# Side-chain changes in a nanobody against a Nif3-like protein

The target was a Nif3-like dinuclear metal center hexameric protein from Pseudomonadota.

Target sequence: MLQPARFKDYGPNGLQVEGRERIRRIVSGVTASRALIDAAIADGADAVFVHHGLFWRGQDGRVTGWMKQRLQRLLAHDINLFAYH

Starting nanobody, numbered sequentially along the chain: QVQLQESGGGLVQPGGSLRLSCAASGRIFRGRAMGWFRQAPGKGREFVASISSSGGSTDYTDSVKGRFTISRDNAKNTMYLQMNNLKPEDTATYYCARTLLVFGRVHEQFVSHWGQGTQVTVSS

The predicted pose of the binder on its target:
């Protein structure tokens, strides 16, 4: 039985992966690729801002393969991921 | 499941006081900046006040400075807004927000969780 998520469809939800509370250094790009995430780590970024994130409509929600590797790197470094569309 | 719940709104006369509370459920409160936003009828939602996870950093929109005080009790997972010397322009729905500090400030676009809102009406 599906239950509608309260406020999930309300307004833009930019945060996809939660990291540290304070953001003082940002790296941006088009897609949350391995290369962009690695650049963010090397730059000491607190957040990555992209147009195409890790989570999107139609995705089945399983965290495997490249999704696992990218998610693991963001979480290990406490880096926020935002997607704007 | 309600993760942020506001309370303490109501009707007061100009010059009066109210204290809003935001109770967090689950473990979404600790380690996170929190804030209050408000929305008057027919207007966009605007920033009111923010507080860092420790309570050591606070920020206020200019129109409430000196009248409103944000605070938090991390043991109770609760944030507060003490509103003194209330004015008719403070009339709005007030929303609790769980968020981040971007260059030391809170912005609506980075809010991860919203409460349902509590009405504050300042009227004679």
């Amino acid at each position: 039985m599906l239950q509608p998520a309260r406020f999930k469809d309300y307004g833009p939800n930019g945060l996809q992966v939660e990291g540290r509370e304070r953001i003082r250094r940002i790296v941006s790009g088009v897609t949350a690729s391995r290369a962009l995430i690695d650049a963010a780590i090397a730059d000491g970024a607190d957040a990555v801002f992209v147009h195409h994130g890790l989570f999107w409509r139609g995705q089945d929600g399983r965290v495997t393969g490249w999704m696992k590797q990218r998610l693991q790197r963001l979480l290990a470094h406490d880096i926020n991921l935002f997607a704007y569309h | 499941q309600v993760q942020l719940q506001e309370s303490g709104g109501g009707l007061v006369q100009p010059g009066g006081s109210l204290r809003l509370s935001c109770a967090a459920s689950g473990r979404i409160f600790r380690g996170r900046a929190m804030g209050w936003f408000r929305q008057a009828p027919g207007k966009g939602r605007e920033f009111v006040a923010s507080i860092s996870s420790s309570g050591g950093s606070t920020d206020y929109t200019d129109s409430v400075k000196g009248r409103f005080t944000i605070s938090r009790d991390n043991a109770k997972n609760t944030m507060y807004l003490q509103m003194n010397n209330l004015k008719p322009e403070d009339t709005a729905t007030y929303y609790c927000a769980r968020t981040l500090l971007v260059f030391g400030r809170v912005h609506e676009q980075f809010v991860s969780h919203w409460g349902q809102g509590t009405q504050v009406t300042v009227s004679s």

All structures and shifts in binding described here were computed, and none was checked by experiment.

## R32K, L101F, F103D and F110Y

This variant scored far below the starting design and could not be placed reliably on the target. In the parent, Arg32 of CDR1 formed a salt bridge with the target's Glu18. In CDR3, Leu101 and Phe103 made backbone hydrogen bonds along the target's Glu21–Ile23 stretch, and Phe110 lay against the target's Phe49 and Phe82. Putting charge or a hydroxyl into nonpolar contacts may have been costly, but no single change could be blamed.

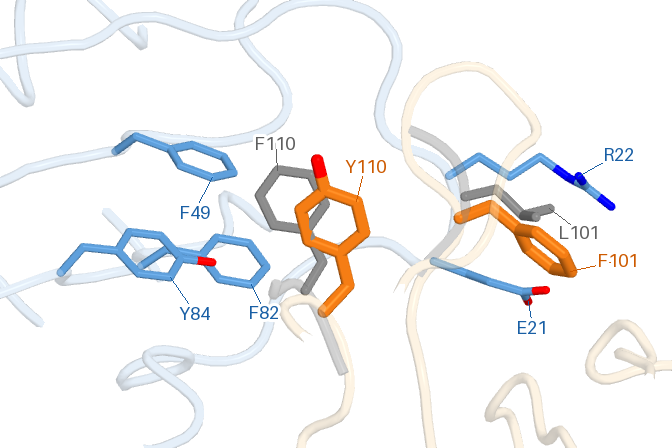
L101F and F110Y near the target's Glu21, Arg22, Phe49 and Phe82, with old side chains gray, new ones orange and target residues blue. In every panel, a dashed line is a polar contact in that particular model; a bond that most other predictions lack is treated as absent in the text.

## R32L and S52I

The calculation favored this pair, and it became the parent. The binder's Leu32 gave up arginine's salt bridge to the target's Glu18 and hydrogen bond to the Gly19 backbone, resting instead against Glu18 and Glu21. In CDR2, Ile52 only grazed the target, as serine had.

Nearby, the binder's Ala33 gained a backbone hydrogen bond to the target's Glu21, and Leu100 reached the target's Leu15 and Asn80. A closer fit may have outweighed the lost charge pair, although the two changes were not separated.

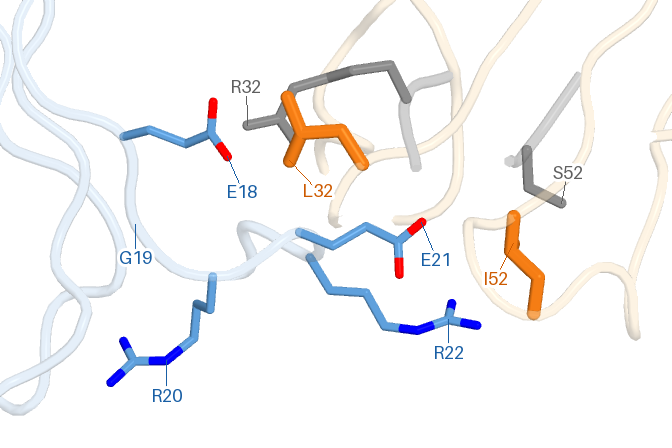
R32L and S52I beside the target's Glu18 to Arg22.

## R98K and F110Y

These changes were predicted to be severely damaging, and no dependable complex emerged. The parent's Arg98, in CDR3, formed a salt bridge with the target's Glu18. Lysine keeps the charge but has less reach and fewer hydrogen-bond donors. Tyrosine added a hydroxyl to the ring that had met the target's Phe49 and Phe82. Either could have been responsible.

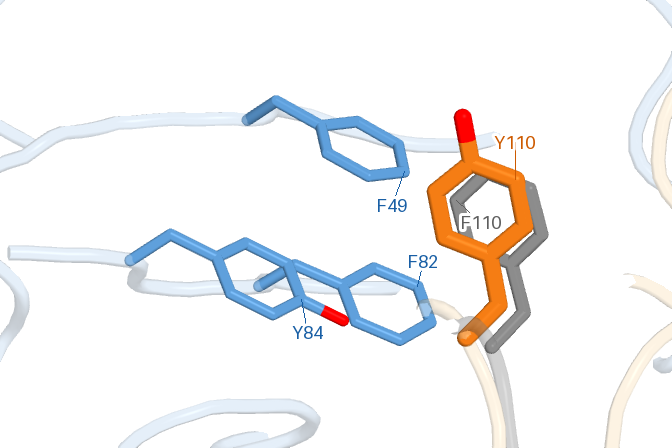
F110Y with the target's Phe49, Phe82 and Tyr84.

## L32T

L32T scored far below the parent. Leucine had touched the target's Glu18 and Glu21, whereas threonine merely brushed Glu21. The binder's Leu100 also lost contact with the target's Asn80, and Leu101 no longer nestled against Glu21. Threonine was probably too short to cover the glutamates' nonpolar stems, loosening the neighboring CDR3 as well.

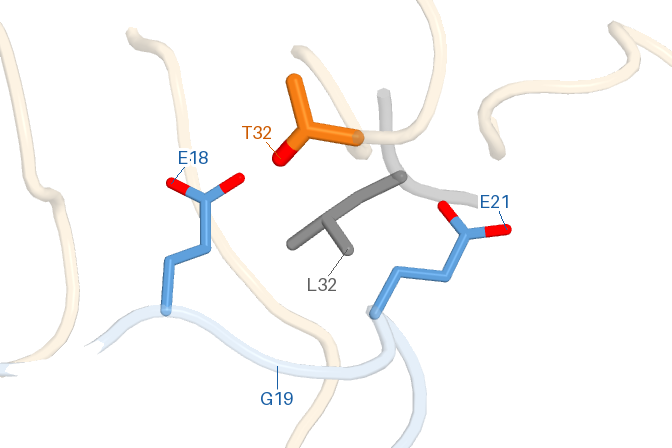
L32T near the target's Glu18, Gly19 and Glu21.

## L101K

The calculation strongly disfavored L101K and found no trustworthy binding arrangement. The parent's Leu101 made backbone-to-backbone hydrogen bonds with the target's Glu21 and Ile23, while its side chain lay along Glu21 and Arg22. Lysine may have been repelled by that arginine, despite the neighboring glutamate.

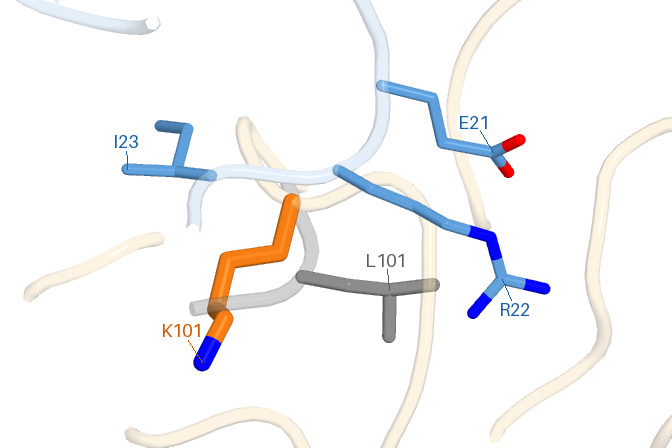
L101K with the target's Glu21, Arg22 and Ile23, the variant superimposed on the parent's pose.

## L101R

L101R likewise scored far below the parent, with its position on the target unresolved. Like lysine, it replaced leucine's nonpolar contact with a positive charge beside the target's Arg22. The two single changes together suggested that this site suited an uncharged side chain.

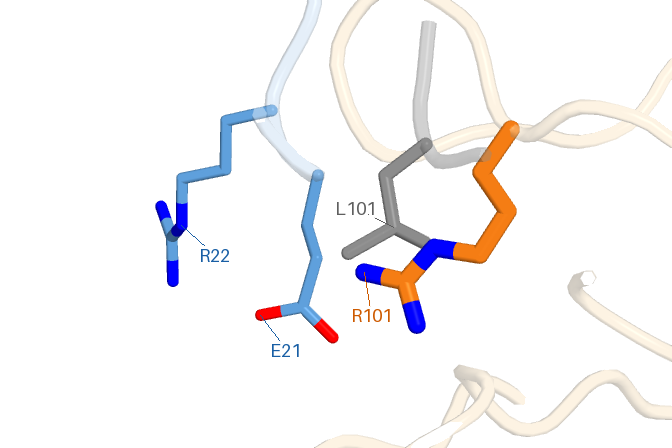
L101R beside the target's Glu21 and Arg22.

## I52V, S53N, L100W and L101Y

This combination was predicted to be advantageous and became the parent, with a shifted pose. The binder's Trp100 kept leucine's contacts with the target's Leu15, Glu21, Ile23, Asn80 and Phe82. It also reached Pro12 and formed hydrogen bonds with Asn80 and the Arg20 backbone. An indole offers both a broad nonpolar face and a hydrogen-bond donor, which suits such a mixed surface.

The binder's Tyr101 preserved the backbone pairing and the contact with the target's Arg22. Asn53 kept its backbone hydrogen bond to the target's Glu21 but lost serine's additional one, and Val52 remained peripheral. Trp100 showed the clearest contact gains, but its contribution was not isolated.

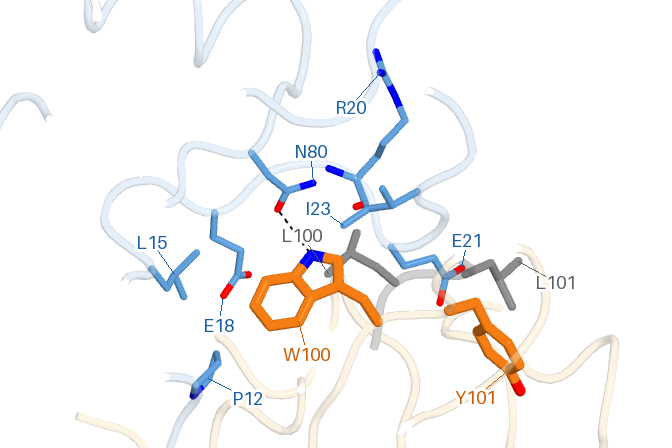
L100W and L101Y among the target's Pro12, Leu15, Arg20, Glu21, Ile23 and Asn80.

## N53R, R98N, F103Q and H113M

These four changes were heavily disfavored by the calculation, leaving the binding mode uncertain. Asparagine at binder position 98 could not reproduce the salt bridge to the target's Glu18, and glutamine at 103 removed a ring that had covered the target's Arg24 and Ile26. The parent's Asn53 had bonded to the target's Glu21, while His113 had no consistent contact. Several losses may have added up.

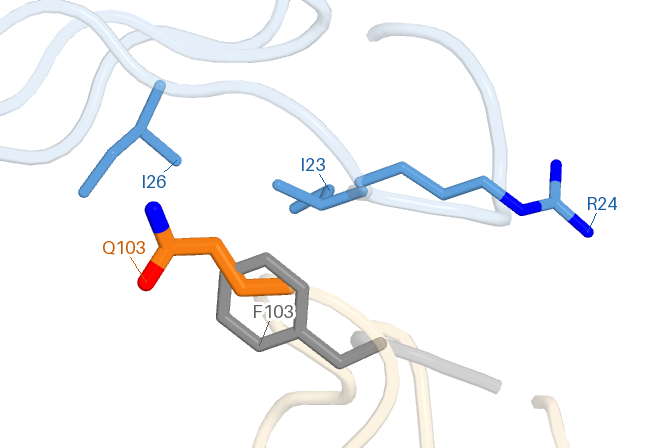
F103Q near the target's Ile23, Arg24 and Ile26.

## N53W and S112V

The variant scored far below the parent and yielded no reliable complex. The parent's Asn53 held the target's Glu21 through its backbone, and Ser112, in CDR3, only skimmed the target's Pro12. Tryptophan might have crowded the Glu21 site, but these contacts did not establish a cause.

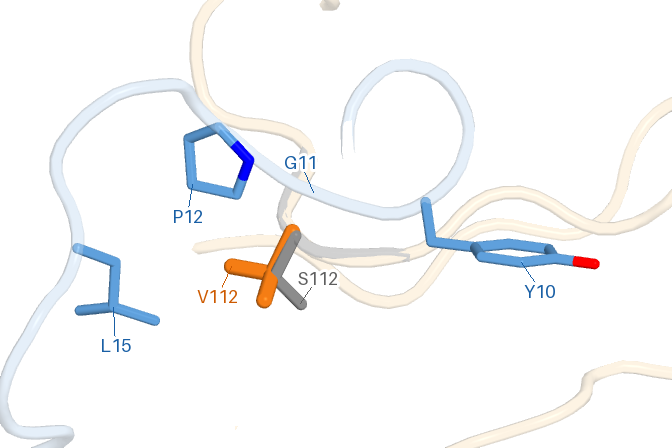
S112V near the target's Tyr10, Gly11, Pro12 and Leu15, with the variant overlaid on the parent's pose.

## L32R, W100N, Q109A and S112V

This set was predicted to be highly damaging, and its docking was uncertain. The parent's Gln109 and Ser112 had only marginal contact with the target's Pro12, while Leu32 lay against the target's Glu18 and Glu21. Small, polar asparagine could hardly fill the space that Trp100 occupied among the target's Leu15, Ile23 and Phe82. That was a plausible cause, though it was not tested alone.

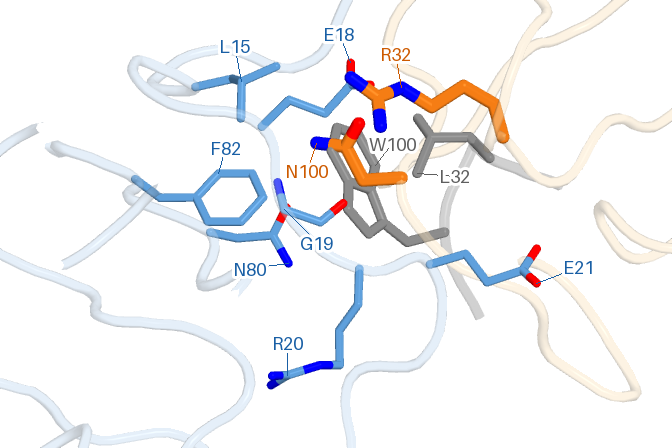
W100N and L32R with the target's Leu15, Glu18, Glu21, Asn80 and Phe82, the variant placed on the parent's pose.

## A33L

A33L scored far below the parent, and no convincing complex was obtained. The parent's Ala33, in CDR1, sat close enough to the target's Glu21 to bond with it through the backbone. Leucine retains that backbone group, so its extra bulk probably obstructed the approach or disturbed the binder's own loops.

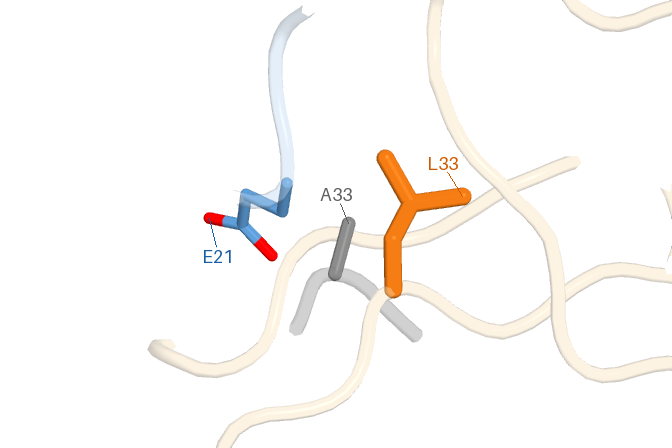
A33L beside the target's Glu21.

## S57E

S57E was predicted to be tolerated, scoring about level with the parent, and was not carried forward. In CDR2, serine had hardly reached the target's Arg22, whereas glutamate formed a salt bridge with it. The cost of stripping water from both charges may have cancelled the attraction.

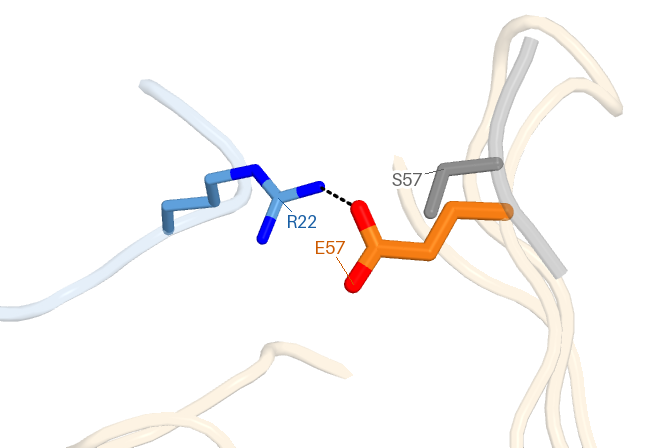
S57E with the target's Arg22.

## F110W

The calculation favored F110W, which became the parent. Phenylalanine at this CDR3 position had by then contacted only the target's Phe49. Tryptophan touched the target's Phe7, Tyr10, Gly11, Pro12, Phe49 and Phe82, and hydrogen-bonded to the backbone of Phe7 and Tyr10.

The binder's His107 and Gln109 also gained contacts with the target's Phe7 and Lys8, respectively, although Trp100 lost its bond to the Arg20 backbone. Here the predicted gain belonged to a single change. The larger ring apparently filled an aromatic hollow while offering its NH to the backbone lining it.

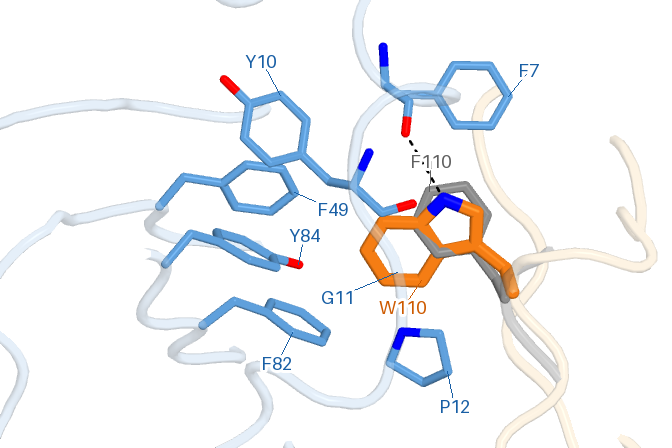
F110W among the target's Phe7, Tyr10, Gly11, Pro12, Phe49 and Phe82, with the old binder overlaid on the new pose.

## L32F and V52I

This pair scored far below the parent. The binder's Phe32 kept contact with the target's Glu18 but lost Glu21. Ile52 only brushed Glu21, which valine had by then been touching firmly. Since isoleucine had appeared at 52 in an earlier favored variant, a poor fit of the rigid ring at 32 seemed the likelier explanation, without being proven.

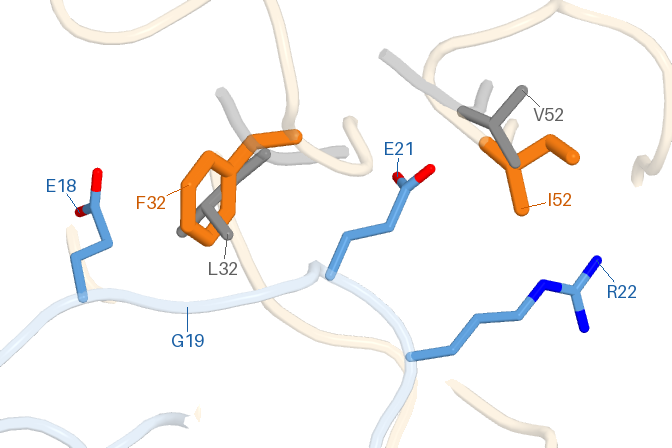
L32F and V52I near the target's Glu18, Gly19, Glu21 and Arg22.

## L32R and W110F

Restoring these two starting residues was strongly disfavored by the calculation. The binder's Arg32 recovered its salt bridge with the target's Glu18 and its bond to the Gly19 backbone. Phe110 still touched the target's Phe7, Phe49 and Phe82, but lost both backbone hydrogen bonds and the contacts from Tyr10 to Pro12.

The binder's Trp100 also traded contact with the target's Pro12 for Glu18 and regained its Arg20 bond. The recovered polar interactions evidently did not compensate, consistent with the earlier predicted benefit of Trp110.

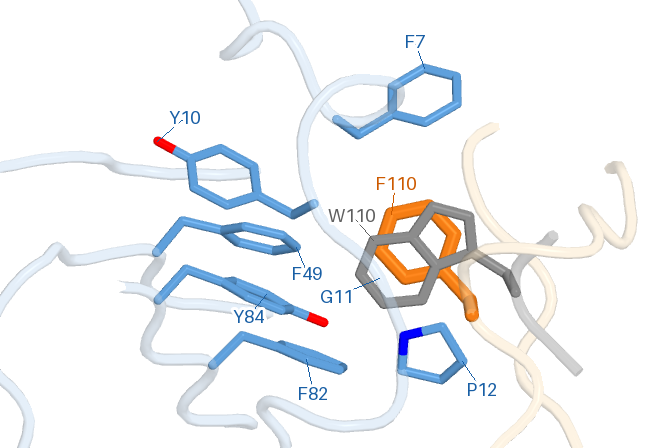
W110F with the target's Phe7, Tyr10, Gly11, Pro12, Phe49 and Phe82.

## L32P and N53D

These changes were predicted to be very damaging, and the binder found no well-defined position. The parent's Leu32 and Asn53 both engaged the target's Glu21. Proline could have distorted CDR1 next to Ala33, while aspartate brought a negative charge toward the glutamate. Their effects could not be separated.

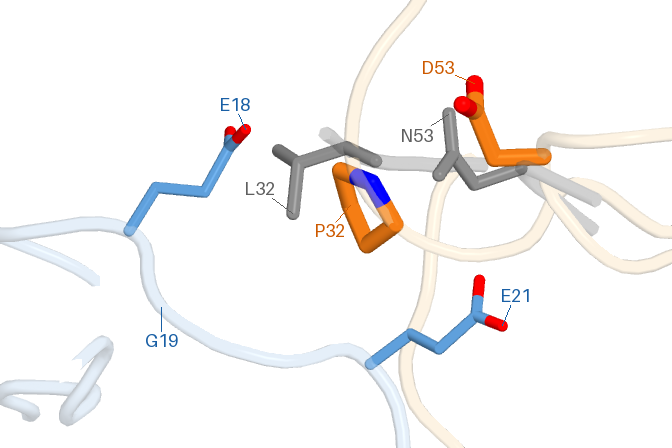
L32P and N53D beside the target's Glu18, Gly19 and Glu21.

## S57M and R98Y

The variant scored far below the parent, without a credible modelled complex. The parent's Ser57 made only glancing contact with the target's Arg22 and had tolerated glutamate. Suspicion therefore fell on R98Y, which removed the charge paired with the target's Glu18. Every variant replacing Arg98 fared badly, although each also carried other changes.

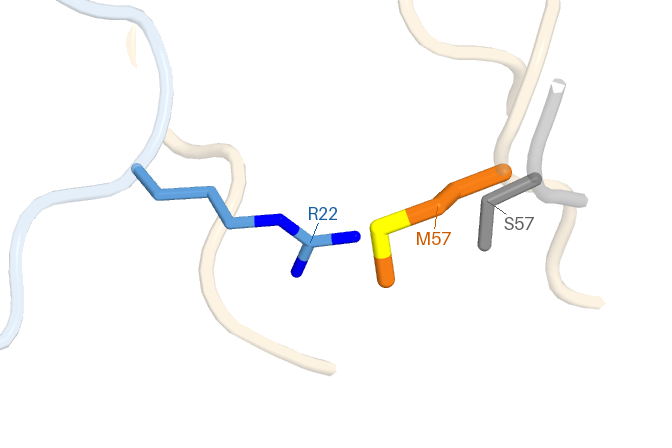
S57M near the target's Arg22, with the variant superimposed on the parent's pose.

## L32I, N53D, S57G and Y101F

This variant scored below the parent, though less drastically. The binder's Ile32, Asp53 and Phe101 kept their predecessors' contacts with the target's Glu18–Ile23 loop. Gly57 lost a faint contact with the target's Arg22, and His107 parted from the target's Phe7. These small differences did not clearly explain the decline, although repulsion between Asp53 and the target's Glu21 may have contributed.

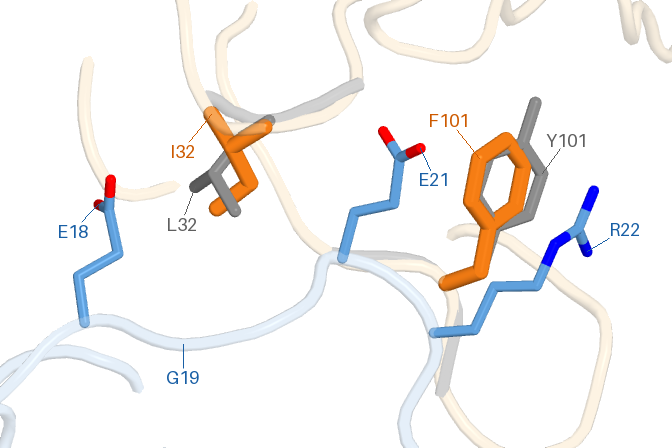
Y101F and L32I with the target's Glu18, Gly19, Glu21 and Arg22.

## The resulting design

The best design was the F110W variant, which carried R32L, S52V, S53N, L100W, L101Y and F110W relative to the start. It scored far above the starting nanobody, and its interface was predicted with confidence.

Final sequence: QVQLQESGGGLVQPGGSLRLSCAASGRIFRGLAMGWFRQAPGKGREFVASIVNSGGSTDYTDSVKGRFTISRDNAKNTMYLQMNNLKPEDTATYYCARTWYVFGRVHEQWVSHWGQGTQVTVSS

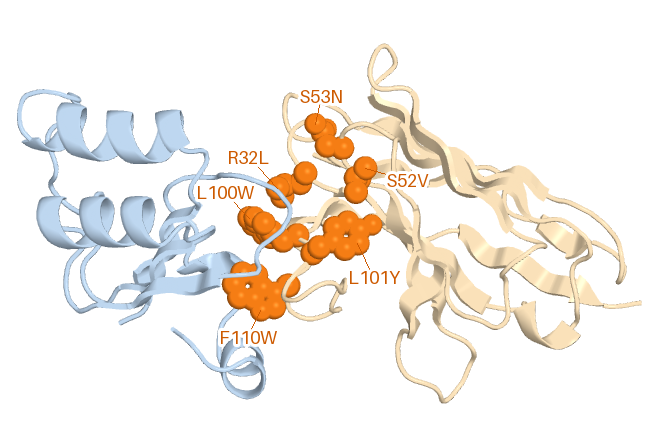
The whole final complex, with the target pale blue, the binder pale orange and side chains that differ from the start shown as orange spheres.

## What this target wants from a binder

The predictions favored an interface carried mainly by CDR3, with two tryptophans. Trp110, supported by a single change, combined aromatic contact with hydrogen bonding to the backbone of the target's Phe7 and Tyr10. Trp100, supported only in combination, covered the surface around the target's Leu15, Ile23, Asn80 and Phe82.

Binder positions 101 and 103 paired with the backbone of the target's Glu21–Ile23 stretch. The favored designs had leucine or tyrosine at 101 beside the target's Arg22, and phenylalanine at 103 against Arg24. Around the target's Glu18 and Glu21, the predictions favored the binder's Arg98 as a charge partner, leucine at 32 and a small alanine at 33, with valine at 52 and neutral asparagine at 53 in the best design.

The clearest things to avoid, according to the predictions, were positive charge at binder position 101, bulk at 33 and threonine at 32. Replacing Arg98, Trp100 or Phe103, or putting tyrosine at 110, was also disfavored, though only in combinations. An added salt bridge from position 57 brought no predicted gain, suggesting that close fit mattered more here than extra charge pairs.